# Shaping a nanobody against a transglycosylase SLT domain

The starting design is a nanobody that sits against the transglycosylase SLT domain-containing protein of a Chloroflexota bacterium, using its three CDR loops and part of its framework. All structures and binding outcomes here are computed, and none has been measured.

Target: MVLAEPRLREVLRAAGWPRSELDNAVTIAFHESRWNPRAINSDDPSGGSYGLFQINGWWKYFGEDEVGERFDPVLAVRPLYNARYALRIWRKSGWKPWSTKRFI

Starting design: QVQLQESGGGLVQAGESLRLSCAASGGSLSGSTSGWFRQAPGKEREFVASITSSGSTSYAMDFVKGRFTISRDNSKNTLYLQMNSLKPEDTAVYYCAARLLVEEDGEEVFKPYWGQGTQVTVSS

Predicted structure:
């Protein structure tokens, strides 16, 4: 079920996104998934892209090293889980992992 | 064209050594984690070793303990895996994987890439 923007903002706040980045995160999630928490793109040879922020399966393998927690693609369709994991990535690298940053 | 290209595989006897190379082109290895994986026939791809942008290394403990060393030469944009004391159980296709810093639409982004693989075969 695609989220409405108010619900998405609730999820982002609950995940701990800083207020200053909420508009950016809403925009990135729109261009990544159209706010569909169940979006999956399996065309990616690195194991797919999952959920609101289209988090790449690469993080399943390297997430522990990079951000202290392995990405779990089974949980990735849960809005809060995906938004929390995206925040871990953002705190490490900013928006560089998302080519959709060109829209913010 | 952005790619990772493995080389250095081959057929060796048990106890021998091989050094695998993974050359990155069109994007930089520095700035993110890179690593090696392997896949034996009929099995899922499994983690072997990784090296972070700061040079910290991690290894799959149970089967590579003390025998394999990952390294990176940023000046050559190349990732290495030194494999010593090889065993028949190490037979697999070895893949490098990395997020490369690439330029896309005038902006720098990190994008994940996998190499095509290099076969390592260890006979007893």
């Amino acid at each position: 079920m695609v989220l409405a923007e108010p619900r998405l903002r609730e999820v982002l706040r609950a995940a701990g996104w800083p207020r200053s980045e909420l508009d950016n995160a809403v925009t990135i999630a729109f261009h990544e998934s159209r706010w569909n928490p169940r979006a999956i793109n399996s065309d990616d040879p690195s194991g797919g892209s999952y959920g609101l922020f289209q988090i790449n399966g690469w993080w399943k393998y390297f997430g522990e090293d990079e951000v202290g927690e392995r990405f779990d693609p089974v949980l990735a369709v849960r809005p809060l889980y995906n938004a929390r994991y995206a925040l871990r990535i953002w705190r490490k690298s900013g928006w560089k992992p998302w080519s959709t940053k060109r829209f913010i | 064209q952005v790619q990772l290209q493995e080389s250095g595989g081959g057929l060796v006897q048990a106890g021998e050594s091989l050094r695998l190379s993974c050359a990155a082109s069109g994007g930089s290895l520095s700035g993110s984690t890179s690593g090696w994986f392997r896949q034996a026939p009929g099995k899922e791809r499994e983690f072997v070793a990784s090296i972070t942008s700061s040079g910290s290394t991690s290894y799959a403990m149970d089967f590579v303990k003390g025998r394999f060393t990952i390294s990176r030469d940023n000046s050559k944009n190349t990732l290495y895996l030194q494999m010593n004391s090889l065993k028949p159980e190490d037979t697999a296709v070895y893949y490098c994987a990395a997020r490369l810093l690439v330029e896309e639409d005038g902006e720098e982004v990190f994008k994940p890439y996998w190499g095509q693989g290099t076969q390592v075969t260890v006979s007893s």

Numbering is sequential along each chain, following no antibody scheme. Binder Thr33, Phe37, Ser50, Ala97, Arg99, Pro112 and Trp114 surround a helical target patch that is partly aromatic (Trp58, Trp59, Tyr61, Phe62) and partly acidic (Asp65, Glu66). CDR3 residues 107 to 110 run alongside target Lys96, Ser99 and Lys101.

Each design is made from, and compared with, the best so far, called the parent.

## The aromatic patch and its flanks

What does S50A+S58P+F110G do? Binder Ser50 meets target Phe62 and hydrogen-bonds to Asp65, which binder Ser58 grazes. Binder Phe110 lies against target Lys96, their backbones hydrogen-bonded.

Prediction: Predicted binding is weaker. No reliable pose emerges, so contacts cannot explain why.

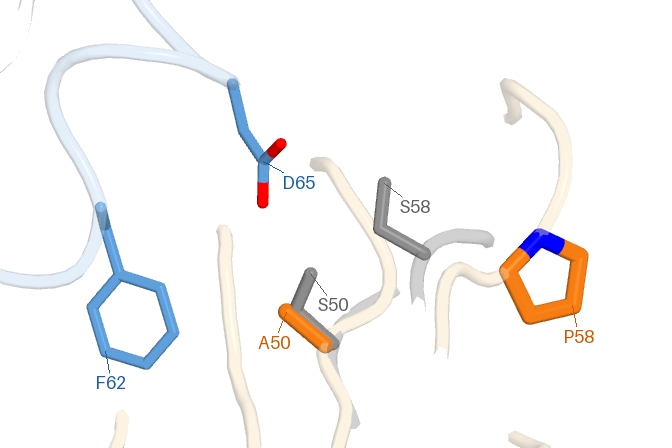
S50A+S58P laid onto the parent's pose near target Phe62 and Asp65, with old side chains gray, new ones orange and target residues blue. Only one of the repeated predictions is pictured each time, with dashes for its possible hydrogen bonds; only those that persist from model to model count as bonds in the text.

How does R99Y+F110G fare? Binder Arg99 rests on target Trp58 and Trp59, and binder Phe110 on Lys96.

Prediction: This is a poorer predicted binder, with no dependable placement. Both designs with Gly110 remove a ring and add flexibility, which may unsettle CDR3, but neither isolates that substitution.

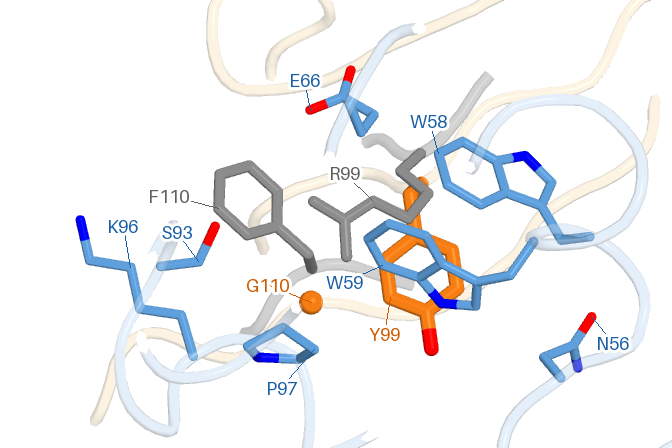
R99Y+F110G near target Trp58, Trp59 and Lys96.

What follows from T33A+V109F? Binder Thr33 contacts target Trp58, Phe62 and Glu66, hydrogen-bonding to the last. Binder Val109 meets target Ser99.

Prediction: Predicted binding is stronger, and this becomes the parent. Ala33 keeps the same neighbors without the hydrogen bonds, while Phe109 also reaches target Lys101 and Arg102. Its ring may suit their long hydrocarbon stems, though either substitution could be responsible.

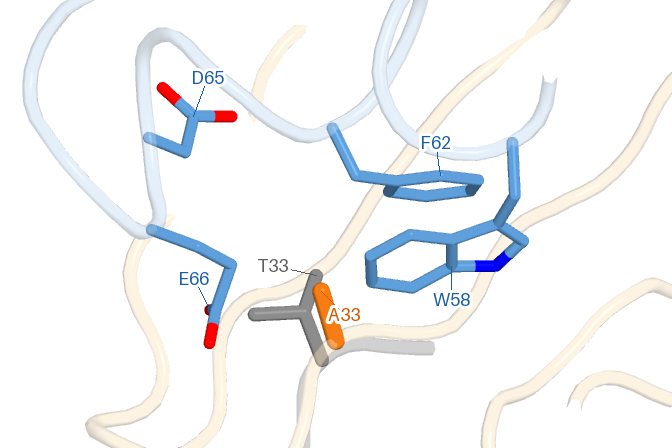
T33A beside target Trp58, Phe62 and Glu66.

What about A33G+S34G+G35A? Binder Ala33 sits against target Trp58, Phe62 and Glu66, while its neighbors Ser34 and Gly35 only brush Phe62.

Prediction: The combination is computed to be unfavorable. Gly33 and Gly34 merely skim Phe62, Ala35 makes no lasting contact, and binder Arg99 leaves target Trp59. Lost packing probably outweighs new contacts from binder Thr52 and Ser53 to Glu66.

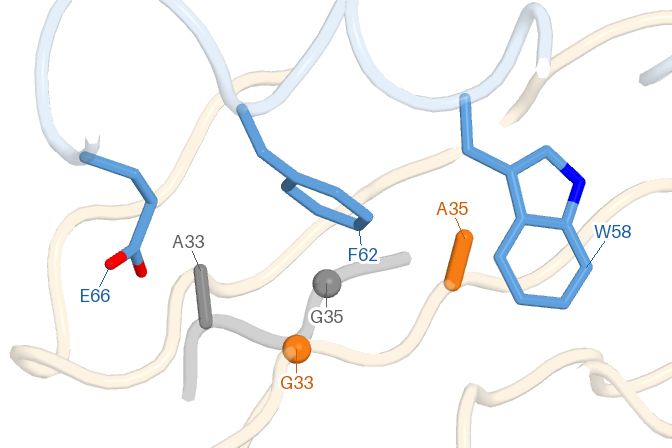
A33G+G35A beside target Trp58, Phe62 and Glu66.

How does S34A+G35N+R99Y compare? Binder Ser34 and Gly35 lightly touch target Phe62, and binder Arg99 lies on Trp58 and Trp59.

Prediction: By the model, this design is far less likely to bind. Its pose is uncertain, leaving the cause open.

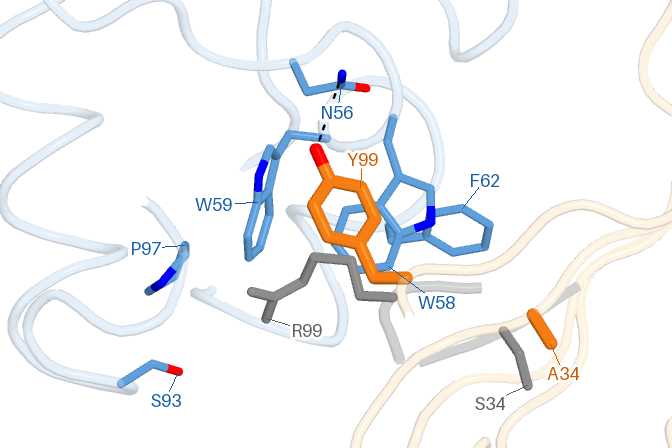
R99Y+S34A near target Trp58, Trp59 and Phe62.

What comes of S32I+S34G+F109N? Binder Ser32 grazes target Trp58 and Glu66, and binder Ser34 grazes Phe62. Binder Phe109 covers target Ser99, Lys101 and Arg102.

Prediction: Predicted binding weakens. The pose shifts, Ile32 and Asn109 hold no steady contacts, and binder Glu108 loses its bonds to target Lys96 and Lys101. The ring at 109 may help hold this stretch in place.

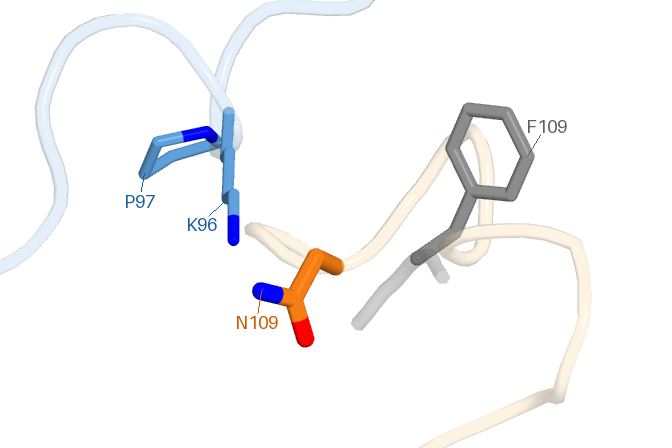
F109N near target Lys96 and Pro97, with the parent laid onto the new pose.

What does G35E+S58V do? Binder Gly35 and Ser58 just reach target Phe62 and Asp65, respectively.

Prediction: The result is a far poorer predicted binder, without a trustworthy pose. One possibility is that glutamate adds unwelcome bulk and charge beside an aromatic, acidic surface.

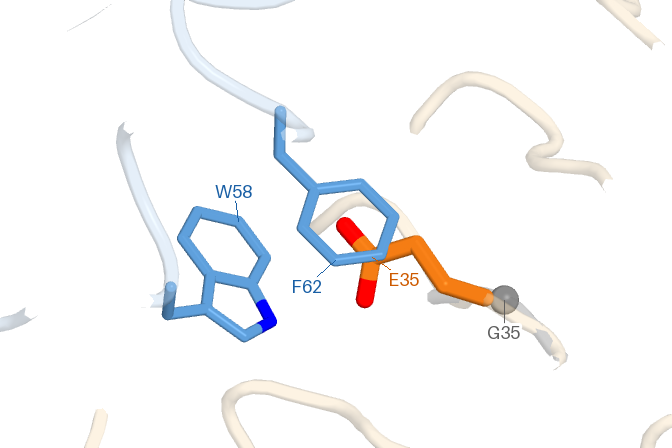
G35E laid onto the parent's pose near target Trp58 and Phe62.

## CDR3 at the tryptophan pair

How does S58T+R99P+E107D fare? Binder Arg99 spans target Trp58 and Trp59, while binder Ser58 and Glu107 brush target Asp65 and Lys101, respectively.

Prediction: It is computed to be unfavorable. Asp107 forms a salt bridge with Lys101, but Pro99 keeps only Trp58 and Thr58 has no stable partner. Binder Ala33 loses target Trp58, and binder Phe110 loses Ser93, so reduced packing may be the cost.

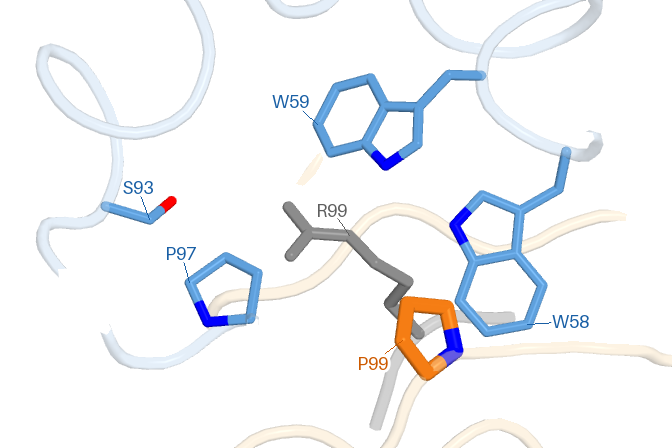
R99P beside target Trp58, Trp59, Ser93 and Pro97.

And R99P+E107D alone, replacing the same arginine at the tryptophans and glutamate near target Lys101?

Prediction: Predicted binding is again weaker than the parent's, so the decline does not require S58T. The salt bridge forms, but the same contacts with target Trp59 and Ser93 disappear. Proline probably lacks arginine's reach and constrains the loop.

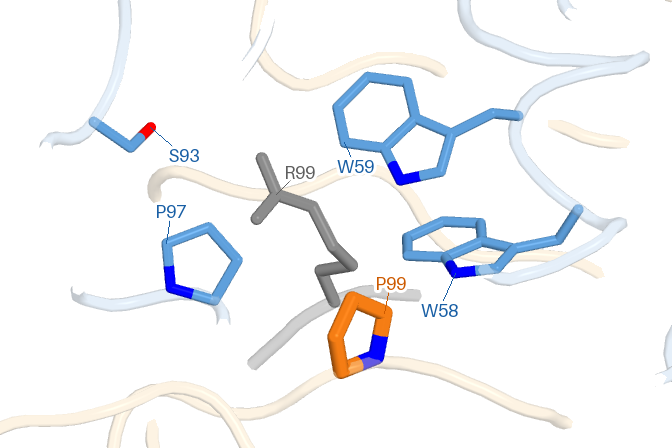
R99P with target Trp58 and Trp59.

What happens with A33P+E107D+P112Y? Binder Ala33 meets target Trp58, Phe62 and Glu66. Binder Glu107 skims target Lys101, and binder Pro112 contacts Asn56.

Prediction: Predicted binding is far stronger, and all three substitutions carry forward. Tyr112 contacts target Asn56, Trp58 and Trp59, hydrogen-bonding to Trp59 as binder Arg99 leaves it. Pro33 keeps Trp58 and Glu66, Asp107 pairs with Lys101, and binder Ser53 bonds to Glu66. A large ring against the tryptophans plausibly drives the gain, though it is not tested alone.

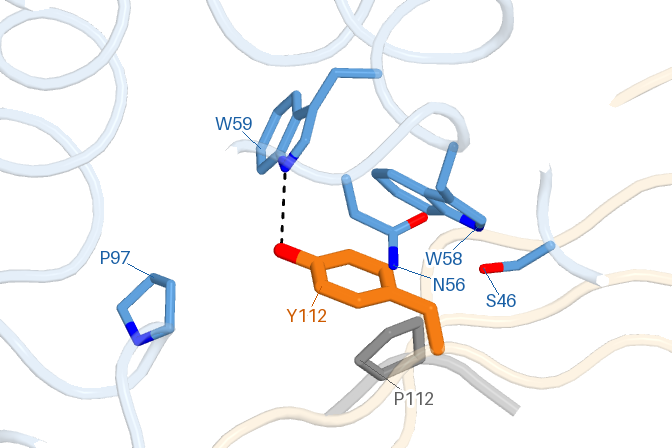
P112Y among target Asn56, Trp58 and Trp59.

What does S50T+Y112G change? Binder Ser50 touches target Phe62, and binder Tyr112 lies against Asn56 and the tryptophan pair.

Prediction: This design is far less likely to bind, by the model. Thr50 retains Phe62, whereas Gly112 has no lasting contact, which points to the missing ring as the likely cause.

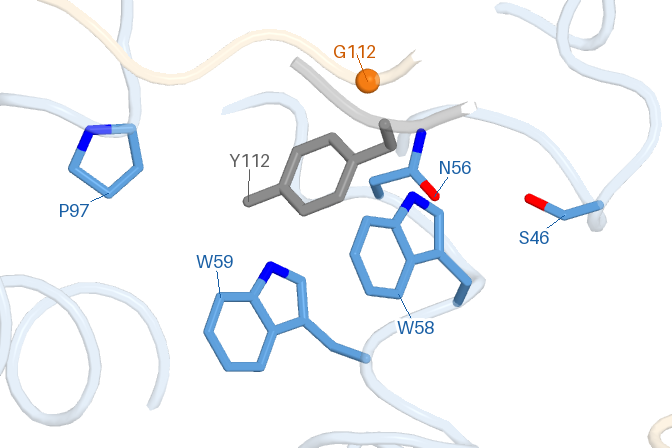
Y112G near target Asn56, Trp58 and Trp59.

## The acidic edge and the CDR3 face

How does S32G+S58I compare? Binder Ser32 has no steady partner, and binder Ser58 only grazes target Asp65.

Prediction: This better predicted binder becomes the parent. Gly32 stays unengaged, while Ile58 settles against Asp65, perhaps helped by its greater reach. Binder Pro33 gains target Phe62, and binder Ser53 hydrogen-bonds to target Lys92. Binder Tyr112 loses its hydrogen bond to Trp59, suggesting that this bond is dispensable.

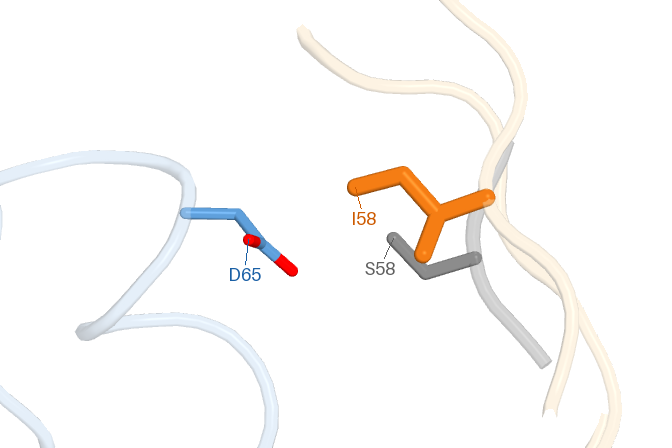
S58I beside target Asp65.

What about P33A+R99P+Y112P? Binder Pro33, Arg99 and Tyr112 all touch target Trp58. Pro33 also meets target Phe62 and Glu66, and Tyr112 meets Asn56, Trp59 and Pro97.

Prediction: Predicted binding is much weaker. Neither new proline holds a contact, and Ala33 keeps only Phe62. Stripping contacts from the tryptophans likely accounts for the drop.

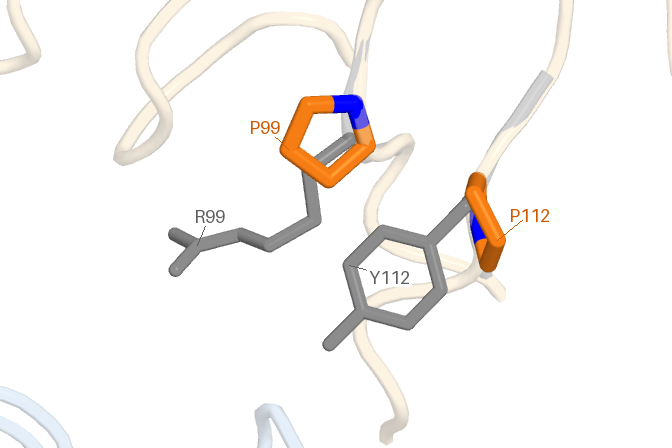
Y112P+R99P with the parent laid onto the new pose and no target residue close enough to draw.

What follows from S53D+F109K+F110L? Binder Ser53 hydrogen-bonds to target Glu66 and Lys92. Binder Phe109 covers target Ser99 and Lys101, and binder Phe110 covers Ser93, Lys96 and Pro97.

Prediction: The set is computed to be strongly unfavorable. Asp53 lies near target Glu66 and Lys109 near target Arg102, so like charges probably repel at both sites. Leu110 keeps the backbone bond to Lys96 but loses Ser93.

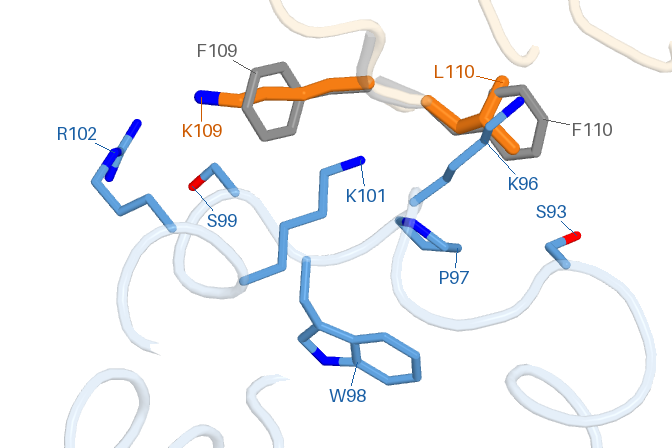
F110L+F109K near target Lys96, Ser99 and Arg102.

How does G35Y+S53A+F109Y fare? Binder Gly35 brushes target Phe62, binder Ser53 bonds to Glu66 and Lys92, and binder Phe109 rests on Ser99 and Lys101.

Prediction: It is a much poorer predicted binder. Tyr35 hydrogen-bonds to target Asp65 and Glu66, and Tyr109 adds target Trp98. However, the pose moves, Ala53 disengages, and binder Pro33 loses target Trp58 and Phe62. Bulk at 35 may pry the interface out of position, so new bonds need not mean a net gain.

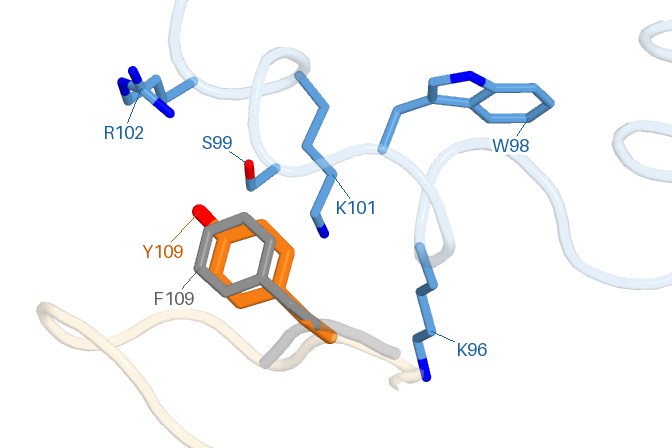
F109Y beside target Trp98, Ser99 and Lys101.

What does A98L+R99Y do? Binder Ala98 just reaches target Trp58, and binder Arg99 lies against it.

Prediction: The model makes binding far less likely. Leu98 still only grazes Trp58, while Tyr99 meets Trp58 and Phe62 in a shifted pose. Binder Phe37 trades target Tyr61 and Phe62 for Ser46 and Trp58, and binder Pro33 loses Trp58. The broader side chains may force this rearrangement.

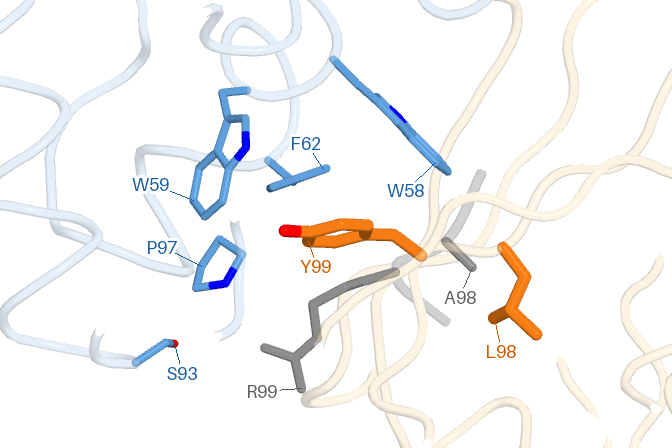
R99Y+A98L near target Trp58, Trp59 and Phe62.

## The whole interface

The best design carries S32G+T33P+S58I+E107D+V109F+P112Y. Its predicted binding is far stronger than the starting design's, and its interface is modeled with confidence.

Best design: QVQLQESGGGLVQAGESLRLSCAASGGSLSGGPSGWFRQAPGKEREFVASITSSGSTIYAMDFVKGRFTISRDNSKNTLYLQMNSLKPEDTAVYYCAARLLVEEDGDEFFKYYWGQGTQVTVSS

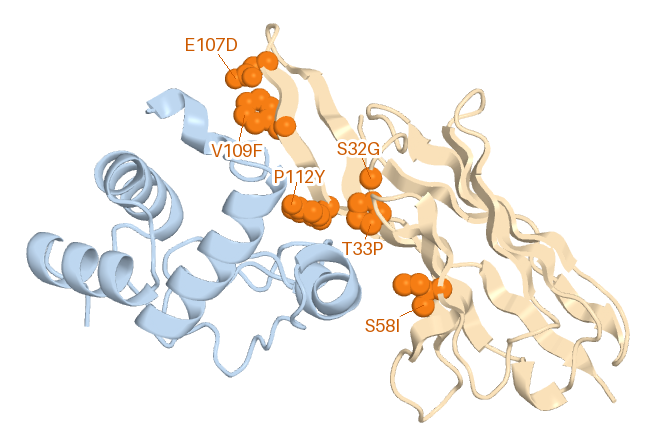
The final complex, with the target pale blue, the binder pale orange and side chains that differ from the start as orange spheres.

The predictions favor a binder that covers the target's aromatic patch: tyrosine at 112 against Trp58 and Trp59, compact proline at 33 against Trp58 and Phe62, and arginine at 99, supported by framework Phe37 and Trp114. Along the target's lysine-bearing stretch, they favor phenylalanines at 109 and 110, with acidic residues at 107 and 108 pairing with target Lys101 and Lys96. At the acidic edge, they favor a hydrogen-bonding serine at 53 and isoleucine at 58.

They disfavor designs that enlarge binder Gly35, put proline or tyrosine at 99, remove the rings at 109, 110 or 112, or bring like charges together. Because substitutions come in groups, each single-position preference remains an inference.